# Shaping a nanobody against Bcl-2-related protein A1

The target is Bcl-2-related protein A1 from Holothuria leucospilota: MGKLGKTAWELGRNFLNGKLNPQTSIYTKTLYRVGKQIDEKFETALNEMVNHVRQCDKETIKATLDAMFEDGLYSWGIIVMAYVFIRKCAQRSREQGKDKDTIEQLAQFVGEYVEDRCTQWIEQREGWSNIYKEHTQ

The starting binder is a nanobody of 113 residues: QVQLQESGGGLVQAGGSLRLSCAASGNTISFLLMGWYRQAPGKEREFVAAIILNLATKYADSVKGRFTISRDNAKNTVYLQMNSLKPEDTAVYYCASGKGRYWGQGTQVTVSS

Co-folded model of the target and the binder:
Amino acid sequence: MGKLGKTAWELGRNFLNGKLNPQTSIYTKTLYRVGKQIDEKFETALNEMVNHVRQCDKETIKATLDAMFEDGLYSWGIIVMAYVFIRKCAQRSREQGKDKDTIEQLAQFVGEYVEDRCTQWIEQREGWSNIYKEHTQ
Amino acid sequence: QVQLQESGGGLVQAGGSLRLSCAASGNTISFLLMGWYRQAPGKEREFVAAIILNLATKYADSVKGRFTISRDNAKNTVYLQMNSLKPEDTAVYYCASGKGRYWGQGTQVTVSS
């Protein structure tokens, strides 16, 4: 797992757990800020995406993420949306009584997904440091 | 199911502008990827522009810098702003959901010299 994938995993854990732990990373602060904006702007769409996955199983979640990244349309906004979507799945899982290990598996899953799917695009944009240059275009 | 209603086509002189609209109704998953395609007489339908929600866009090389796709997330409405129009842009323009899973009926754009 490379440096970019390690960052994607750490962001997943920190974002789903709702806490900035000893990281003072600008990436984590930006994910919280942009994620809040996306959650507010796309609340209806996000809720319907979460309702579509119903049981919050990995196979259905992956299919939904694959639709978001279809045709190689990338932006920091789409990447942040993936993290917001998985956080909402984790919230749904907590409401359904799923255990802490299931929630942690969702956090790890988003990091692995972003690493696998987005690393080339992130490298072409000079790494995670450009996440706070987010523009929806 | 998904329904797409296009508007805004018409006749315009070269160098002019038009704005196309596509109102979508149906479930939200079907609207994640929206796009515009066009078909000139005697030619195959070709890609023009696509947008995922309002977070990522893609354009055909022939329209980059002249056309802008956008979306009003509250209205599930996708727009195509077409500037600096050329006679070669004359076509029926189609709104599409997904990778062309659902299509509108098309709106004619005619650019006169």

The site on the target is largely helical. Its helices present hydrophobic side chains, including Phe42, Met49, Met68, Ile78 and Met81, along with the more polar Glu48, His52 and Thr64. A loop adds the acidic pair Glu70 and Asp71, followed by Leu73 and Ser75.

All structures and binding outcomes here come from computation, not experiment. Residues are numbered sequentially along each chain, without an antibody numbering scheme, and CDR1, CDR2 and CDR3 are the nanobody's binding loops. Each trial changes the working design, the best binder so far, and is compared with it. At first that is the starting nanobody, which cannot be placed reliably on the target.

Trial 1. With Leu33 to Gly in CDR1 and Thr57 to Ser in CDR2, the binder is predicted to hold the target more firmly. It now takes a defined position, although Gly33 only grazes the target's Ala67 and Glu70, and Ser57 its Leu73. Removing bulk may let the binder settle, but such faint contacts do not explain the gain. Both changes enter the working design.

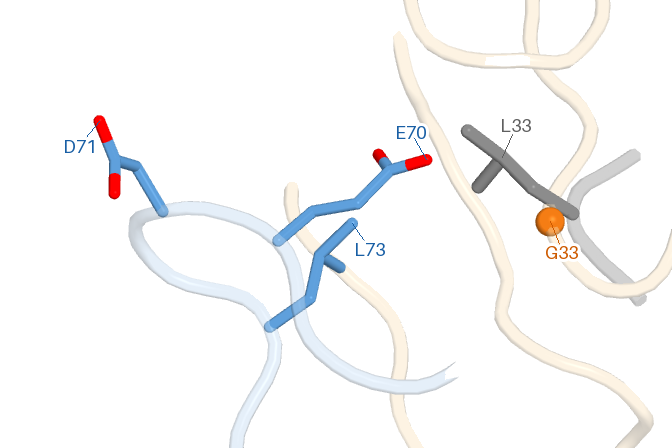
Leu33 to Gly, with the old side chain in gray, the new residue in orange and the target's Glu70, Asp71 and Leu73 in blue. Dashes in these pictures mark polar contacts in a single prediction; the discussion ignores those that don't recur across predictions.

Trial 2. Changing Ile52 to Val, Leu55 to Tyr and Ser57 to Phe in CDR2, plus Lys99 to Asn in CDR3, is expected to leave the binder binding far less tightly. In the working design, Ile52 rests against the target's Met68, Glu70, Leu73 and Ile78, and Leu55 against a patch that includes its Phe42 and Met81. The variant has no dependable placement. Two new aromatic rings may crowd the interface, though no single change can be blamed. None is kept.

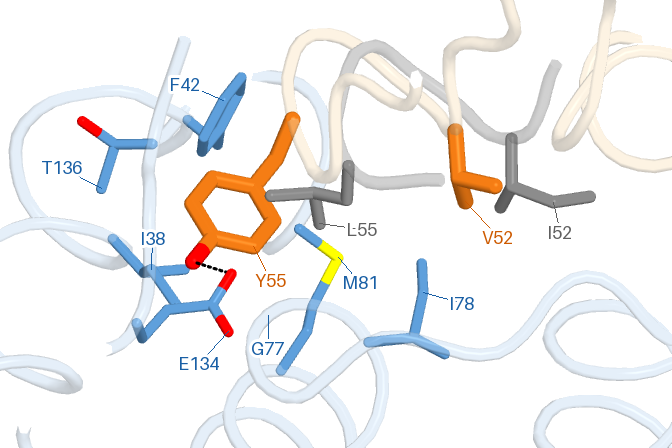
Leu55 to Tyr and Ile52 to Val, with target residues including Ile38, Phe42, Ile78 and Met81.

Trial 3. Under the variant with Thr28 to Ile, Ile29 to Val, Asn54 to Asp and Ala56 to Ser, the modelled interaction is favoured. In CDR1, Ile28 loses threonine's hydrogen bond to the target's Glu48 but extends its packing to Ala45. Val29 trades the target's Met49 for Thr64 while staying against His52, which gains a hydrogen bond from the binder's Asn27. In CDR2, the newly charged Asp54 forms a salt bridge with the target's Lys41, and Ser56 hydrogen-bonds to the backbone of its Leu73. These polar links plausibly help, and all four changes carry forward.

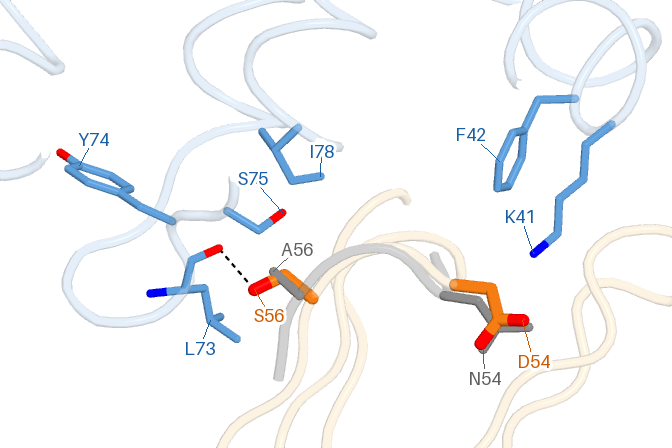
Ala56 to Ser and Asn54 to Asp, with target residues including Lys41, Phe42, Leu73 and Ser75.

Trial 4. With Val29 to Ile, Asp54 to Asn, Ser56 to Gly and Ser57 to Thr, the binder is predicted to hold the target less firmly. Ile29 reaches the target's Met49 again, but neutral Asn54 loses the salt bridge to its Lys41, and Gly56 loses the hydrogen bond to its Leu73. The binder's Lys58 also lets go of the target's Asp71 backbone. The lost polar links seem to outweigh the added packing, and the working design stands.

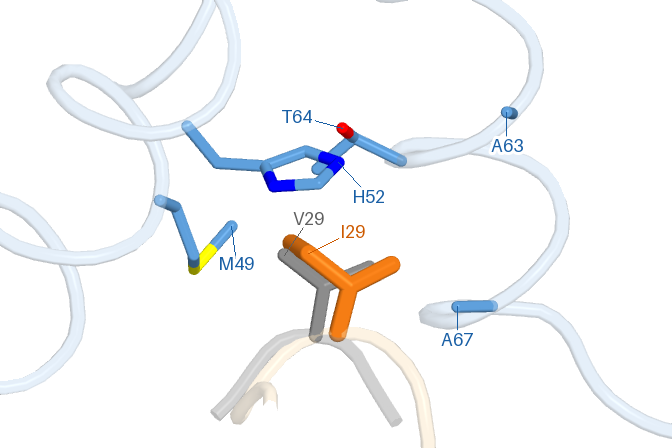
Val29 to Ile, with the target's Met49, His52, Ala63, Thr64 and Ala67.

Trial 5. Changing Gly33 to Val, Ile52 to Met and Lys99 to Gly is expected to tighten binding. Val33 presses against the target's Glu70, Asp71 and Leu73, where glycine had no side chain to offer. Long, flexible Met52 lies among the target's Met68, Ile78 and Met81, and the Gly99 backbone hydrogen-bonds to its Asp71. The binder also shifts, and Asp54 gives up its salt bridge, so that link appears dispensable. A closer fit to the target loop may underlie the gain. All three changes stay.

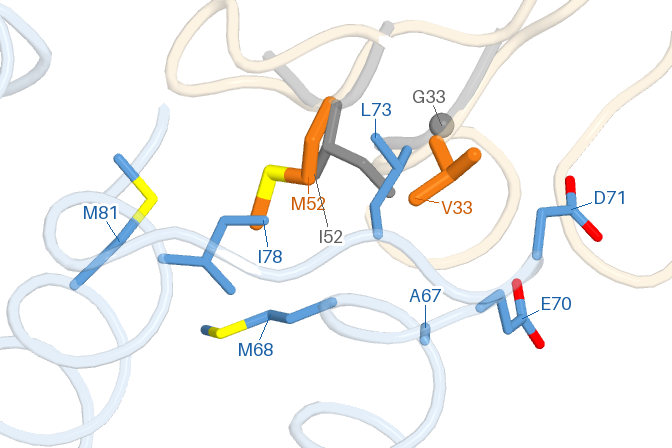
Ile52 to Met and Gly33 to Val, with target residues including Met68, Glu70, Asp71, Leu73 and Ile78.

Trial 6. Under the variant with Phe31 to Leu, Leu55 to Gly and Ser57 to Asn, the computed interaction is favoured. The changed residues' contacts do not show why: position 31 has no lasting contact before or after, Gly55 gives up packing against the target's Phe42, and position 57 still only brushes its Leu73. The benefit may be indirect. Although some contacts elsewhere go, the binder's Val29 and Leu32 now meet the target's Thr64 and Met68 respectively, and its framework residue Tyr37 hydrogen-bonds to the target's Asp71. This becomes the working design.

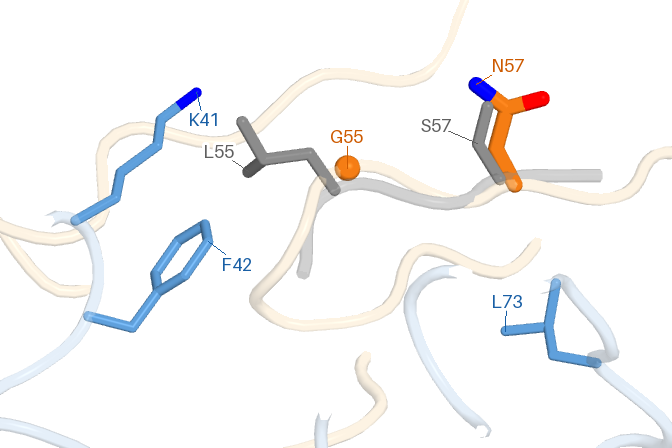
Leu55 to Gly and Ser57 to Asn, with the target's Lys41, Phe42 and Leu73.

Trial 7. With Ala50 to Glu and Ser56 to Leu, the binder is predicted to hold the target far less firmly. No reliable complex emerges. Ala50 normally sits against the target's Asp71, so glutamate would probably bring both crowding and charge repulsion. Leucine, meanwhile, lacks the hydroxyl of Ser56, a residue that hydrogen-bonds to the target's Ser75. Either change could be responsible, and both are dropped.

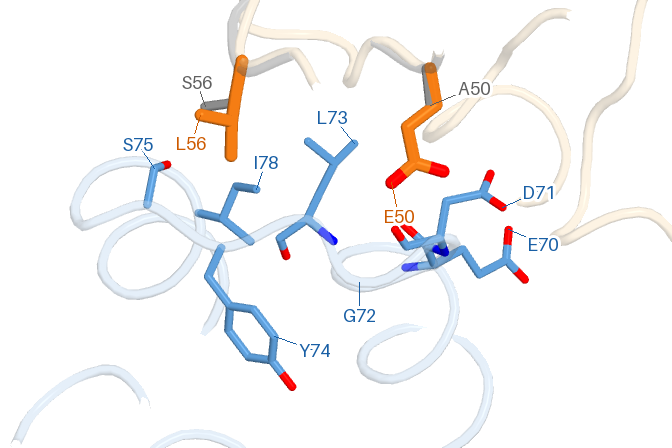
Ser56 to Leu and Ala50 to Glu, laid onto the earlier design's pose, with the target's Glu70 through Ser75 and Ile78.

Trial 8. Changing Ile28 to Thr, Met52 to Val, Asn57 to Thr and Gly98 to Ala is expected to loosen binding greatly. Thr28 recovers its hydrogen bond to the target's Glu48 but loses Met49, and the shorter Val52 touches the target's Leu73 in place of Met68. Ala98 lacks the backbone hydrogen bond that glycine makes to the target's Glu70. Losses across all three binder loops probably add up. The working design is unchanged.

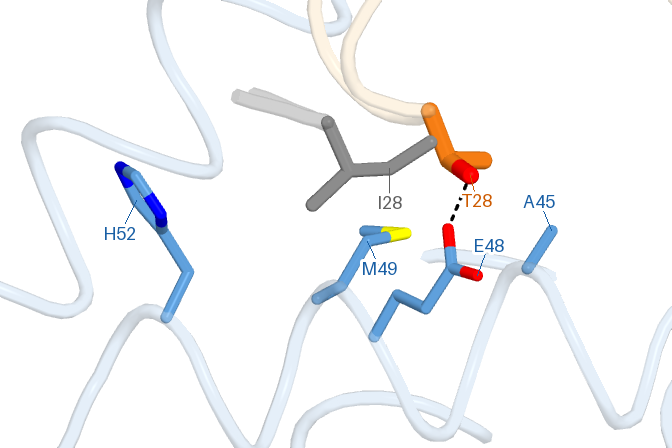
Ile28 to Thr, with the target's Ala45, Glu48, Met49 and His52.

Trial 9. Under the variant with Ile28 to Pro, Leu53 to Ile, Ser56 to Lys and Gly99 to Asn, the modelled interaction is strongly disfavoured. The binder no longer finds a clear position. All four original residues make contacts: Ile28 and Leu53 along the target's helical stretch from Phe42 to Met49, Ser56 with its Ser75, and Gly99 with its Glu70. Adding proline and removing glycine may also restrict the shapes the binder's loops can take. The changes are discarded.

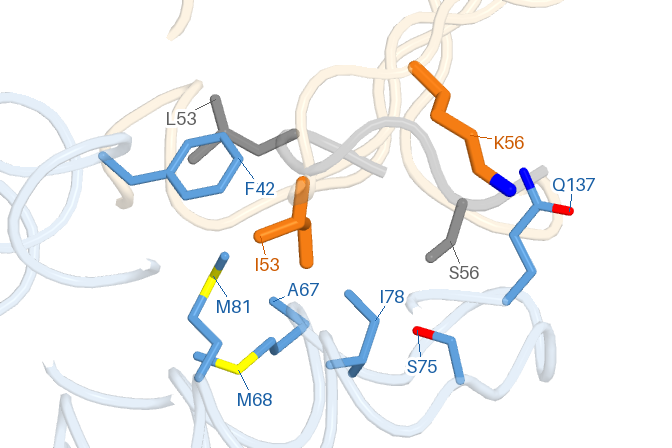
Leu53 to Ile and Ser56 to Lys, with target residues including Phe42, Met68, Ser75 and Ile78.

Trial 10. With Met52 to Gly, Gly55 to Leu, Asn57 to Thr and Gly99 to Lys, the binder is predicted to hold the target less firmly. Gly52 cannot reach the target's Met68 and Ile78. Lys99 loses the backbone hydrogen bond to the target's Glu70 and, despite its positive charge, hardly engages the acidic pair. Leu55 regains the target's Phe42 and Asp54 adds hydrogen bonds, but these apparently do not compensate. Nothing carries forward.

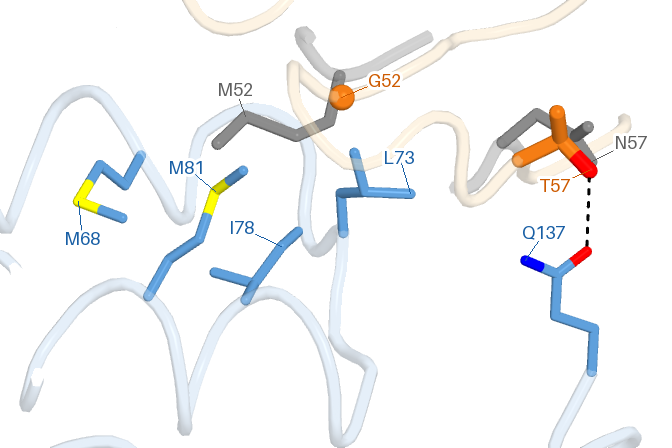
Met52 to Gly and Asn57 to Thr, with target residues including Met68, Leu73, Ile78 and Met81.

Trial 11. Changing Ile28 to Phe, Val29 to Phe, Leu53 to Tyr and Ser56 to Glu is expected to leave the binder binding less tightly. Phe28 extends to the target's His52, and Tyr53 reaches its Gly77, Ile78 and Met81. However, the binder shifts, Phe29 finds no stable partner, and Glu56 loses the hydrogen bond to the target's Ser75. The binder's Leu32 leaves the target's Met49 and Met68, and Tyr37 loses its bond to Asp71. The rings may gain local contact at the expense of the overall fit. The working design stands.

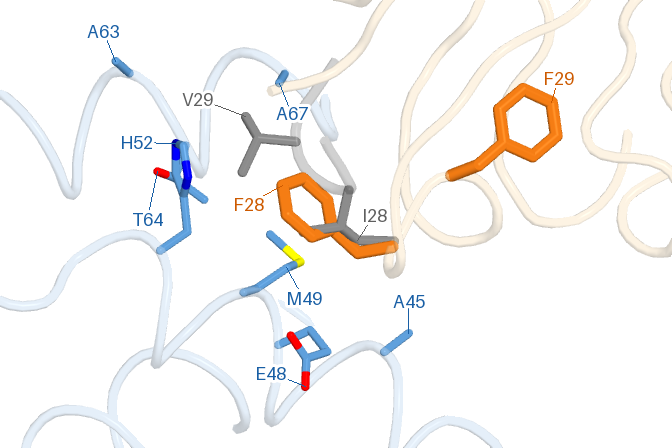
Ile28 to Phe and Val29 to Phe, with target residues including Ala45, Glu48, Met49, His52 and Thr64.

Trial 12. Under the variant with Val33 to Pro, Ile51 to Leu, Asn57 to Ile and Gly99 to Ser, the computed interaction is strongly disfavoured. There is no trustworthy placement to inspect. Ile51 and Asn57 only skim the target in the working design, whereas Val33 and Gly99 both engage its Glu70, making their replacements likelier causes. Proline could also distort the binder's backbone at the end of CDR1. None of the four is kept.

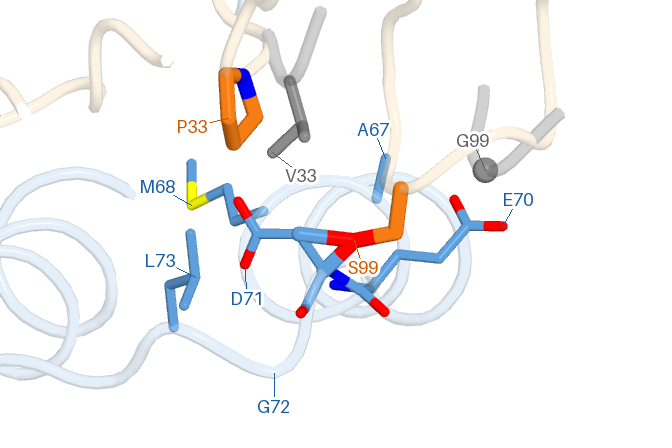
Val33 to Pro and Gly99 to Ser, with the target's Ala67, Met68 and Glu70 through Leu73.

Trial 13. With Ser56 to Arg, Gly98 to Ser and Gly99 to Ala, the binder is predicted to hold the target far less firmly. Arg56 finds a hydrogen bond to the target's Tyr74 backbone in place of the one to Ser75, but both CDR3 backbone bonds to the target's Glu70 disappear. The binder's Tyr37, Phe47 and Ala50 also lose their contacts with the target's Asp71. The glycines may permit a close approach that even small side chains hinder. The variant is set aside.

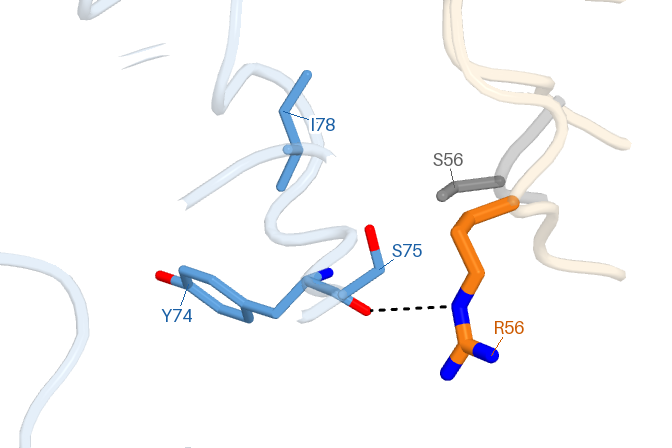
Ser56 to Arg, with the target's Tyr74, Ser75 and Ile78.

Trial 14. Changing Val33 to Ser and Asp54 to Tyr is expected to weaken binding greatly. Tyr54 spreads beyond the target's Phe42 onto Ile38, Gly77 and Met81, and Ser33 hydrogen-bonds to its Asp71. Yet valine's packing against the target's Glu70 and Leu73 goes, and the binder's Tyr37, Phe47 and Ala50 again lose their hold on Asp71. The new contacts seem a poor exchange for that arrangement, and neither change stays.

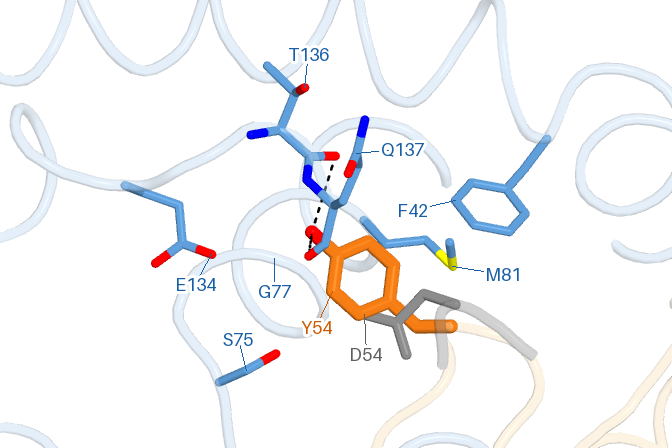
Asp54 to Tyr, with target residues including Phe42, Ser75, Gly77 and Met81.

Trial 15. Under the variant with Val29 to Ile, Leu32 to Ile, Val33 to Thr and Lys58 to Arg, the modelled interaction is strongly disfavoured. Positions 29 and 32 keep their partners. Thr33, however, makes only glancing contact, and Arg58 loses lysine's hydrogen bond to the target's Asp71 backbone and its packing against Leu73. The binder's Tyr37, Phe47 and Ala50 part from Asp71 as well, suggesting that the fit around this target loop is sensitive even to conservative changes. All four are dropped.

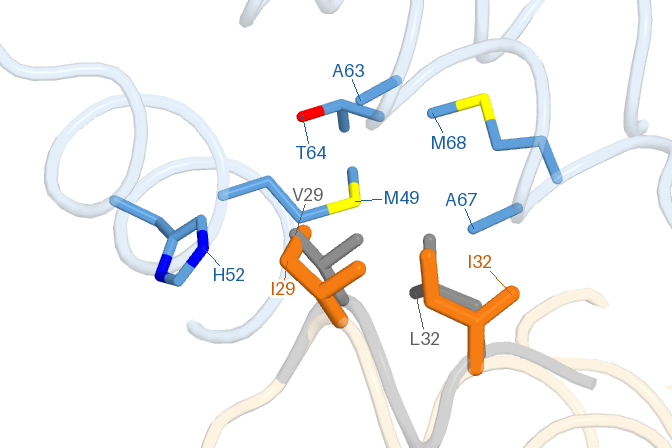
Leu32 to Ile and Val29 to Ile, with target residues including Met49, His52, Thr64, Ala67 and Met68.

The best design overall comes from trial 6 and is predicted to bind far better than the start: QVQLQESGGGLVQAGGSLRLSCAASGNIVSLLVMGWYRQAPGKEREFVAAIMLDGSNKYADSVKGRFTISRDNAKNTVYLQMNSLKPEDTAVYYCASGGGRYWGQGTQVTVSS

It carries Thr28 to Ile, Ile29 to Val, Phe31 to Leu, Leu33 to Val, Ile52 to Met, Asn54 to Asp, Leu55 to Gly, Ala56 to Ser, Thr57 to Asn and Lys99 to Gly, and its interface is modelled with confidence.

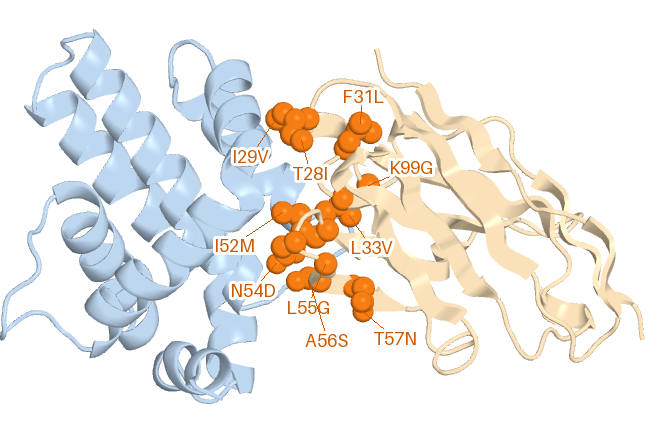
The whole final complex, with the target in pale blue, the binder in pale orange and side chains that differ from the start as orange spheres.

So what does this target want? Every trial combines changes, so preferences at single positions are inferences. Most consistently, the predictions favour a close fit around the target's acidic loop. Its Glu70 takes backbone hydrogen bonds from the binder's Gly98 and Gly99 and a salt bridge from Arg101. Its Asp71 takes hydrogen bonds from the binder's Tyr37 and Lys58 and rests against Phe47 and Ala50. A compact, nonpolar valine at binder position 33 appears to complete that fit.

On the helices, the predictions favour medium-sized hydrophobic side chains: Ile28, Val29 and Leu32 around the target's Met49, His52 and Ala67, Met52 against its Met68 and Ile78, and Leu53 against its Phe42. They also favour a small polar serine at binder position 56, beside the target's Ser75.

The changes to avoid in the binder, going by the poorer predictions, are side chains at 98 or 99, an acid at 50, a shortened residue at 52, replacements for Ser56 or Val33, prolines in CDR1 and added aromatic bulk in CDR1 or CDR2. In these models, extra contact on the helices does not make up for a looser hold on the target's Glu70 and Asp71.